The target is the protein phosphatase 2A regulatory B subunit from Trichophyton.

Target sequence: MHKVKSLSMYHPQLAYCIVQFLEKDAALTEEVVLGLLRYWPKVNSTKEVMYLNEVEDIFEVMEPAEFVKVQEPLFHQLAKSVASPHFQVAERALYFWNNEYFCNLVGDNVEVILPIMFAPLYENSQGHWNRYVGCDTILI

Starting nanobody, numbered sequentially along the chain: EVQLVESGGGLVQAGGSLRLFCAASGFTISNAVMAWLRQAPGKRREWVALIISDRYIDYADSVKDRFTISRDNAKNTVSLQMNSLKPEDTAIYFCARIISISRFLWGQGTQVTVSS

Structure prediction before any mutation:
Amino acid sequence: MHKVKSLSMYHPQLAYCIVQFLEKDAALTEEVVLGLLRYWPKVNSTKEVMYLNEVEDIFEVMEPAEFVKVQEPLFHQLAKSVASPHFQVAERALYFWNNEYFCNLVGDNVEVILPIMFAPLYENSQGHWNRYVGCDTILI
Amino acid sequence: EVQLVESGGGLVQAGGSLRLFCAASGFTISNAVMAWLRQAPGKRREWVALIISDRYIDYADSVKDRFTISRDNAKNTVSLQMNSLKPEDTAIYFCARIISISRFLWGQGTQVTVSS
Repeated sequence: MHKVKSLSMYHPQLAYCIVQFLEKDAALTEEVVLGLLRYWPKVNSTKEVMYLNEVEDIFEVMEPAEFVKVQEPLFHQLAKSVASPHFQVAERALYFWNNEYFCNLVGDNVEVILPIMFAPLYENSQGHWNRYVGCDTILI
Repeated sequence: EVQLVESGGGLVQAGGSLRLFCAASGFTISNAVMAWLRQAPGKRREWVALIISDRYIDYADSVKDRFTISRDNAKNTVSLQMNSLKPEDTAIYFCARIISISRFLWGQGTQVTVSS
């Protein structure tokens, strides 16, 4: 997948079809995820939330072996989203920790993910002014 | 019952070294995520060092290459070796077990003061 134009990433039908393809061919997962990261929105918070929505949908169908291949670049981007000054982006990124399958994948790979995520997660939990993301989050 | 007790704090000259110890009781540290954090006067508590396993250790940039976290499973202790100390390292140092991002088990802290 490459940037055809933001058109393909904002069309719900295409986003749905991408998830269905990944369910049938897990080997495409790395290419799709790296494509999302290459074209990740830098200034448009509404589009960034839409990218985070797609990433969670991909997580729900992602094979653990494919997760291992993409976890570092993916969680570096997720760390930036958690640290976002836009509360809608930070809140959406933090919401991943309510997803049981996501938490299981993270727990199985904690030695790689915790060093990446600890600082932004800690800062958001310790008195940041973002009152919408004060929920208890489990890292282990 | 379940406790973390820090020791080894004190007054030291800039450029000196100090070793902190954290004794755990009520749980075994071998499978626990352990950290050192510190709080300087008027500042937020910041993390300093993290140990997930013997192979996965991380440090805040400000202390990297000067501080070393380690654990002794036989004594059920975590330690922090602090070398090349600077006045900006002056803080109360806390040992913690990280249960989740919002749930920490804390010690009472030990004061480290670095004089210039």

All structures and binding outcomes here are computed predictions, untested by experiment.

## Ile99 to Trp

The binder's Ile99 sits in CDR3, the third binding loop. The starting design has no reliably modeled placement on the target, so its contacts are unknown. Can you tell whether Ile99 to Trp improves or worsens binding?

Result: It worsens predicted binding. The mutant cannot be placed reliably either, so contacts offer no explanation. Ile99 stays.

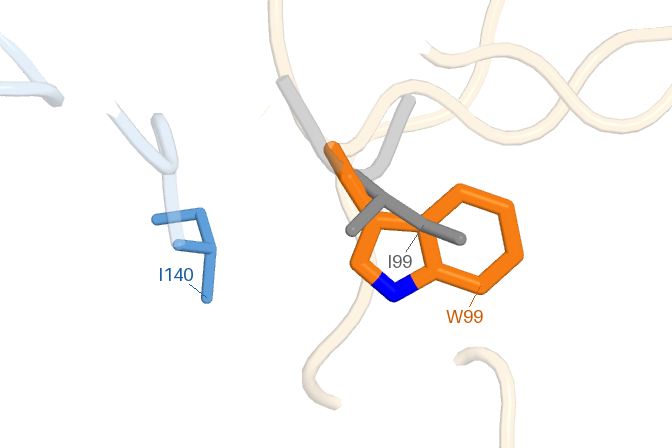
Ile99 to Trp is shown with target Ile140, with the old side chain gray, the new one orange and the target residue blue. These views use one predicted model apiece and draw its polar contacts as dashes; the discussion ignores those that don't recur across predictions.

## Leu50 to His

The binder's Leu50, in CDR2, also has no known partners yet. Could Leu50 to His give the binder a tighter hold?

Result: No, the predicted hold is looser. Histidine is more polar than leucine, but with the binding arrangement still uncertain, the cause is unclear. The edit is dropped.

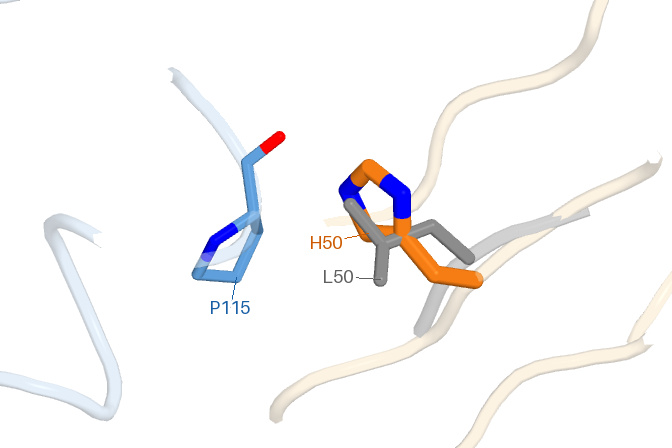
Leu50 to His is shown with target Pro115, with the old binder laid onto the new pose.

## Ser102 to Pro

Back in CDR3, the binder's Ser102 likewise has no contacts we can trust. Is the Ser102 to Pro mutant going to bind the target worse?

Result: No, it is predicted to bind better. The binder now settles into a defined position, although Pro102 only grazes target Ser125. Proline restricts the backbone, so it may help by steadying the loop. This becomes the best design so far.

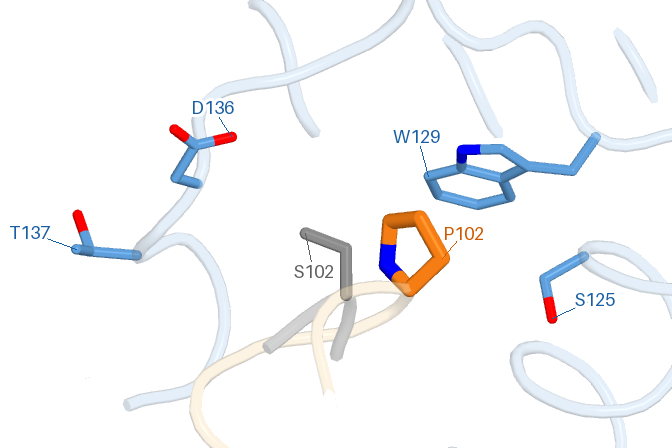
Ser102 to Pro is shown with target Ser125, Trp129, Asp136 and Thr137.

## Ile99 to Val

In this design, the binder's Ile99 lightly brushes target Asp136 and Ile140. Does Ile99 to Val strengthen the binder's hold?

Result: No, predicted binding gets weaker, and the placement becomes uncertain again. Such faint contacts hardly explain the loss, though the shorter side chain might support the loop less well. Ile99 stays.

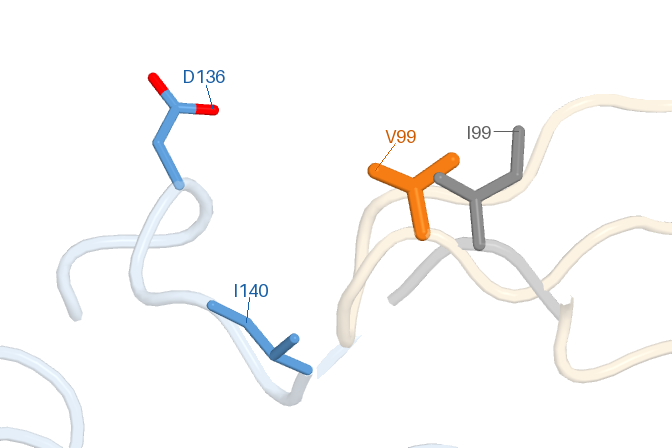
Ile99 to Val is shown with target Asp136 and Ile140.

## Ile101 to Tyr

The binder's Ile101, in CDR3, nestles among target Leu114, Phe118, Leu121 and Leu139. Is binding lower or higher after Ile101 to Tyr?

Result: Much lower, by prediction, with no dependable bound arrangement. This greasy patch probably suits a compact hydrocarbon better than a large ring with a polar tip. Ile101 is kept.

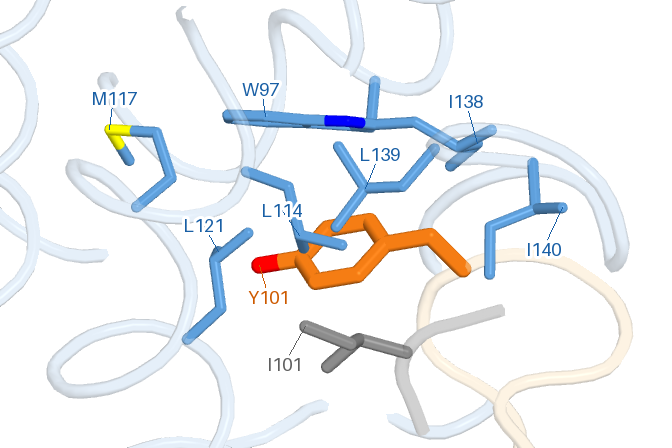
Ile101 to Tyr is laid onto the earlier design's pose, with target residues including Leu114, Leu121 and Leu139.

## Leu50 to Lys

The binder's Leu50 now rests against Leu114 on a target helix. Does Leu50 to Lys make this binder stickier?

Result: No, it is predicted to be far less sticky, and it loses its defined position. Burying a positive charge against a hydrophobic side chain is probably costly. The edit is dropped.

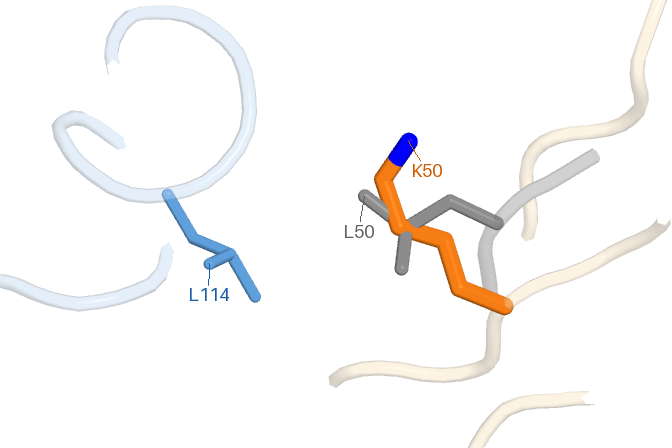
Leu50 to Lys is shown with target Leu114.

## Asp58 to Phe

The binder's Asp58, in CDR2, only just reaches target Pro115. Can you tell whether Asp58 to Phe improves or worsens binding?

Result: Neither; the prediction looks neutral. The ring packs against target Pro115, but binder Ser53 loses its hydrogen bond to target Glu111. The gain and loss may cancel, and Asp58 stays.

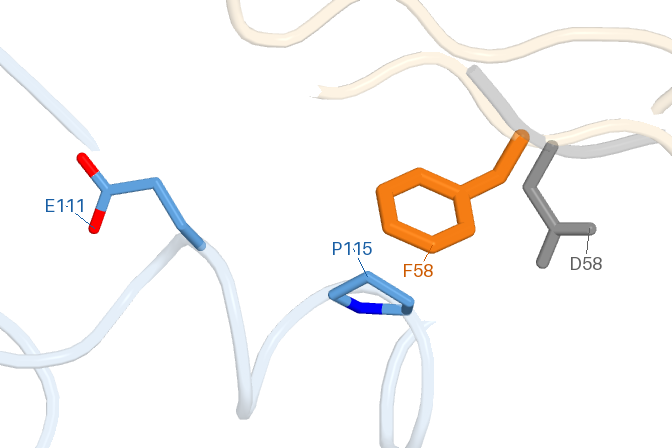
Asp58 to Phe is shown with target Glu111 and Pro115.

## Leu50 to Asp

The binder's Leu50 still leans on target Leu114. Could Leu50 to Asp give a tighter hold?

Result: No, the modeled hold is far looser, with no trustworthy placement. Histidine and both signs of charge have now fared poorly, suggesting that this position needs a nonpolar side chain. Leu50 stays.

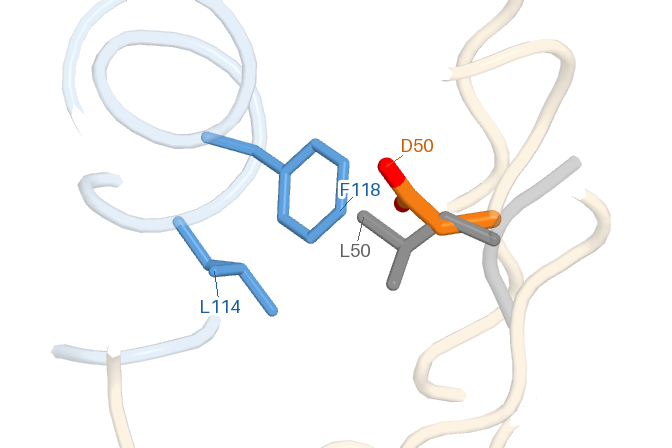
Leu50 to Asp is shown with target Leu114 and Phe118.

## Tyr56 to Ala

The binder's Tyr56, in CDR2, lies against target Pro115. Is the Tyr56 to Ala mutant going to bind worse?

Result: No, it is expected to bind better. Ala56 meets target Glu111, while binder Asp58 settles against target Pro115. Tyrosine may have fitted awkwardly, so that removing it lets the loop sit closer to the helix. Ala56 joins Pro102 in the best design so far.

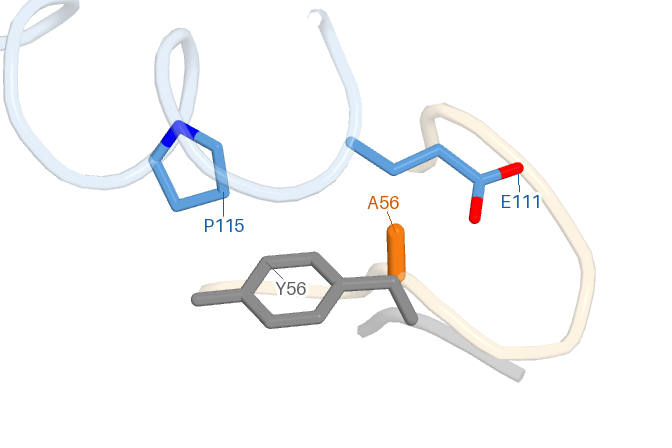
Tyr56 to Ala is shown with target Glu111 and Pro115.

## Ile101 to Thr

The binder's Ile101 now contacts target Phe118, Leu121 and Ile138. Does Ile101 to Thr strengthen the binder's hold?

Result: No, computed binding gets much weaker, and no clear binding position emerges. Threonine branches like isoleucine but is smaller and polar, so it probably fills less of the patch while burying a hydroxyl. Ile101 stays.

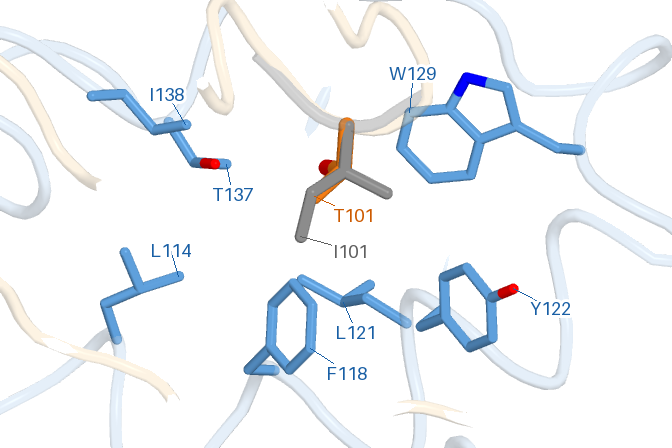
Ile101 to Thr is shown with target residues including Phe118, Leu121 and Ile138.

## Ile99 to Leu

The binder's Ile99 now makes only glancing contact with target Leu139. Is binding lower or higher after Ile99 to Leu?

Result: Neither; predicted binding is essentially the same, and Leu99 skims the same residue. Since larger tryptophan and smaller valine both did worse, size may matter more here than branching. The best design so far keeps Ile99.

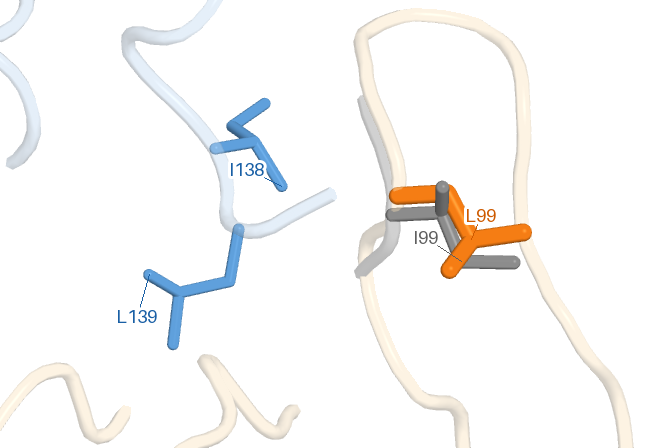
Ile99 to Leu is shown with target Ile138 and Leu139.

## Ala56 to Arg, Ile98 to Phe and Ile99 to Leu

The binder's Ala56 touches target Glu111. In its CDR3, Ile98 presses against target Phe118 and Leu139, and Ile99 grazes the latter. Does combining Ala56 to Arg, Ile98 to Phe and Ile99 to Leu make the binder stickier?

Result: No, it is predicted to be far less sticky and can no longer be placed reliably. Leu99 was neutral alone, which casts suspicion on Arg56's long, charged side chain or Phe98's bulk, but their effects cannot be separated. None is kept.

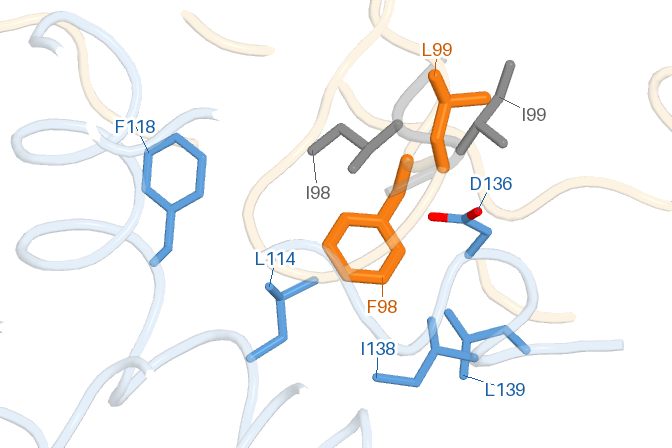
Ile98 to Phe and Ile99 to Leu are shown with target Leu114, Phe118, Asp136, Ile138 and Leu139.

## Asp58 to Ile

The binder's Asp58 now holds its charged side chain against target Pro115. Can you tell whether Asp58 to Ile improves or worsens binding?

Result: It improves predicted binding. Ile58 reaches both Pro115 and Phe118 of the target. Binder Trp47 also gains packing against target Tyr122, as does binder Ser53 against target Glu111.

A branched hydrocarbon probably matches this nonpolar helix face better than a carboxylate. Phenylalanine was neutral, albeit in an earlier design, so shape may count too. Ile58 is carried forward.

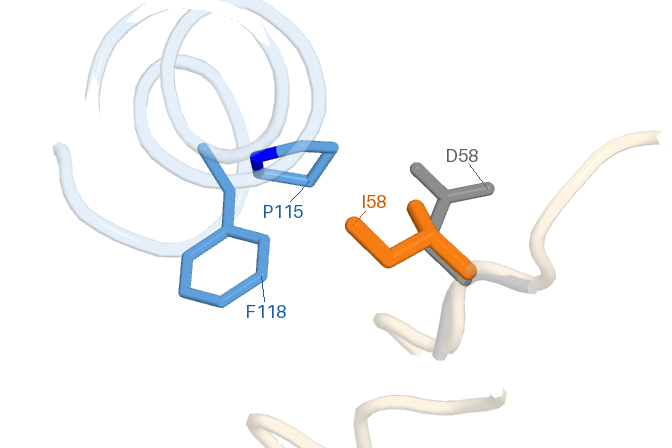
Asp58 to Ile is shown with target Pro115 and Phe118.

## Ile52 to His, Asp54 to Leu and Ala56 to Phe

In CDR2, binder Ile52 covers target Glu111, Leu114 and Pro115. Binder Asp54 has no steady partner, and binder Ala56 touches target Glu111. Could Ile52 to His, Asp54 to Leu and Ala56 to Phe together give a tighter hold?

Result: Yes, the predicted hold is tighter. His52 hydrogen bonds to the backbone of target Ile140, Leu54 brushes target Val110, and Phe56 spreads across target Val110, Glu111, Leu114 and Pro115.

Elsewhere in the binder, Arg44 gains a hydrogen bond to the backbone of target Gln126, Ile58 reaches target Leu114, and Ser100 meets target Leu139. Binder Val33 leaves target Leu114, and binder Ser53 loses its packing and hydrogen bond with target Glu111.

Phe56 seems to take over the surface that Ile52 covered while His52 adds a polar anchor, but no single edit can be credited. All three enter the best design so far.

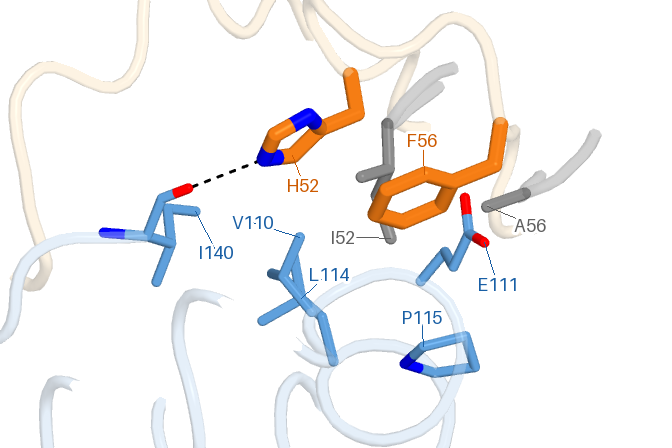
Ile52 to His and Ala56 to Phe are shown with target Val110, Glu111, Leu114, Pro115 and Ile140.

## Phe56 to Tyr, Ile98 to Val and Ile99 to Leu

Binder Phe56 covers target Val110, Glu111, Leu114 and Pro115. Binder Ile98 rests on target Phe118 and Ile140, and its neighbor Ile99 skims target Leu139. Is a mutant with Phe56 to Tyr, Ile98 to Val and Ile99 to Leu going to bind worse?

Result: Yes, far worse in the prediction. Tyr56 merely grazes target Glu111, Val98 keeps target Ile140 but loses Phe118, and Leu99 still skims target Leu139. Binder Ile58 also slips off target Leu114.

Tyrosine's hydroxyl may be unwelcome, which would fit the earlier gain from removing Tyr56, and valine may be too short. Neither effect is isolated here, and all three edits are dropped.

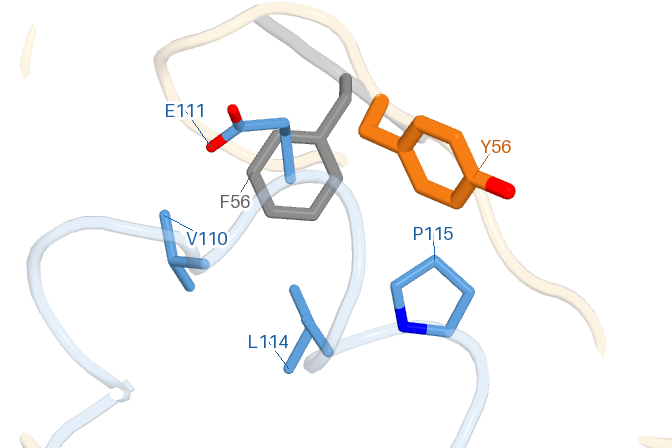
Phe56 to Tyr is shown with target Val110, Glu111, Leu114 and Pro115.

## Ser100 to Asp

The binder's Ser100, in CDR3, sits against Thr137 and Leu139 in a target loop. Does Ser100 to Asp strengthen the binder's hold?

Result: No, predicted binding stays roughly where it was. Asp100 keeps both partners, although binder Arg103 loses contact with target Thr137. The charge may remain exposed enough to water to cost little. Ser100 stays.

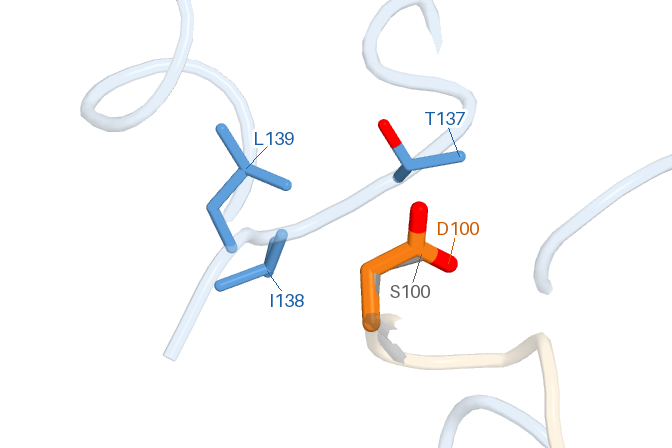
Ser100 to Asp is shown with target Thr137, Ile138 and Leu139.

## What this target wants

The best design overall carries Ile52 to His, Asp54 to Leu, Tyr56 to Phe, Asp58 to Ile and Ser102 to Pro. It is predicted to bind far better than the start, with a confidently modeled interface.

Final sequence: EVQLVESGGGLVQAGGSLRLFCAASGFTISNAVMAWLRQAPGKRREWVALIHSLRFIIYADSVKDRFTISRDNAKNTVSLQMNSLKPEDTAIYFCARIISIPRFLWGQGTQVTVSS

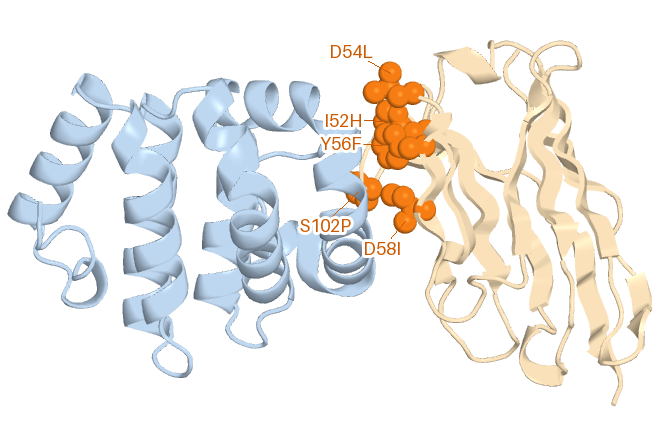
The final complex shows the target in pale blue and the binder in pale orange, with side chains that differ from the start as orange spheres.

The predictions favor well-fitted hydrophobic side chains over the target's helical surface around Leu114, Pro115, Phe118 and Tyr122, and its loop ending at Ile140. Binder Leu50, Ile98 and Ile101 converge on target Phe118, while binder Phe56 and Ile58 cover target Leu114 and Pro115. The binder's framework residues Leu37 and Trp47 join its Phe104 around target Tyr122, and its rigid Pro102 rests against target Trp129 and Thr137.

The modeled hydrogen bonds lean on backbone atoms. Binder Arg44, His52 and Ile101 reach the target's backbone at Gln126, Ile140 and Ile138 respectively, and the backbone of binder Arg45 bonds to target Tyr122.

In the binder, the predictions argue against polar or charged residues at 50, tyrosine or threonine at 101, and straying from isoleucine's size at 99. Less certainly, since much of the evidence comes from combined edits, they favor keeping isoleucine at 98 and choosing phenylalanine over tyrosine or arginine at 56.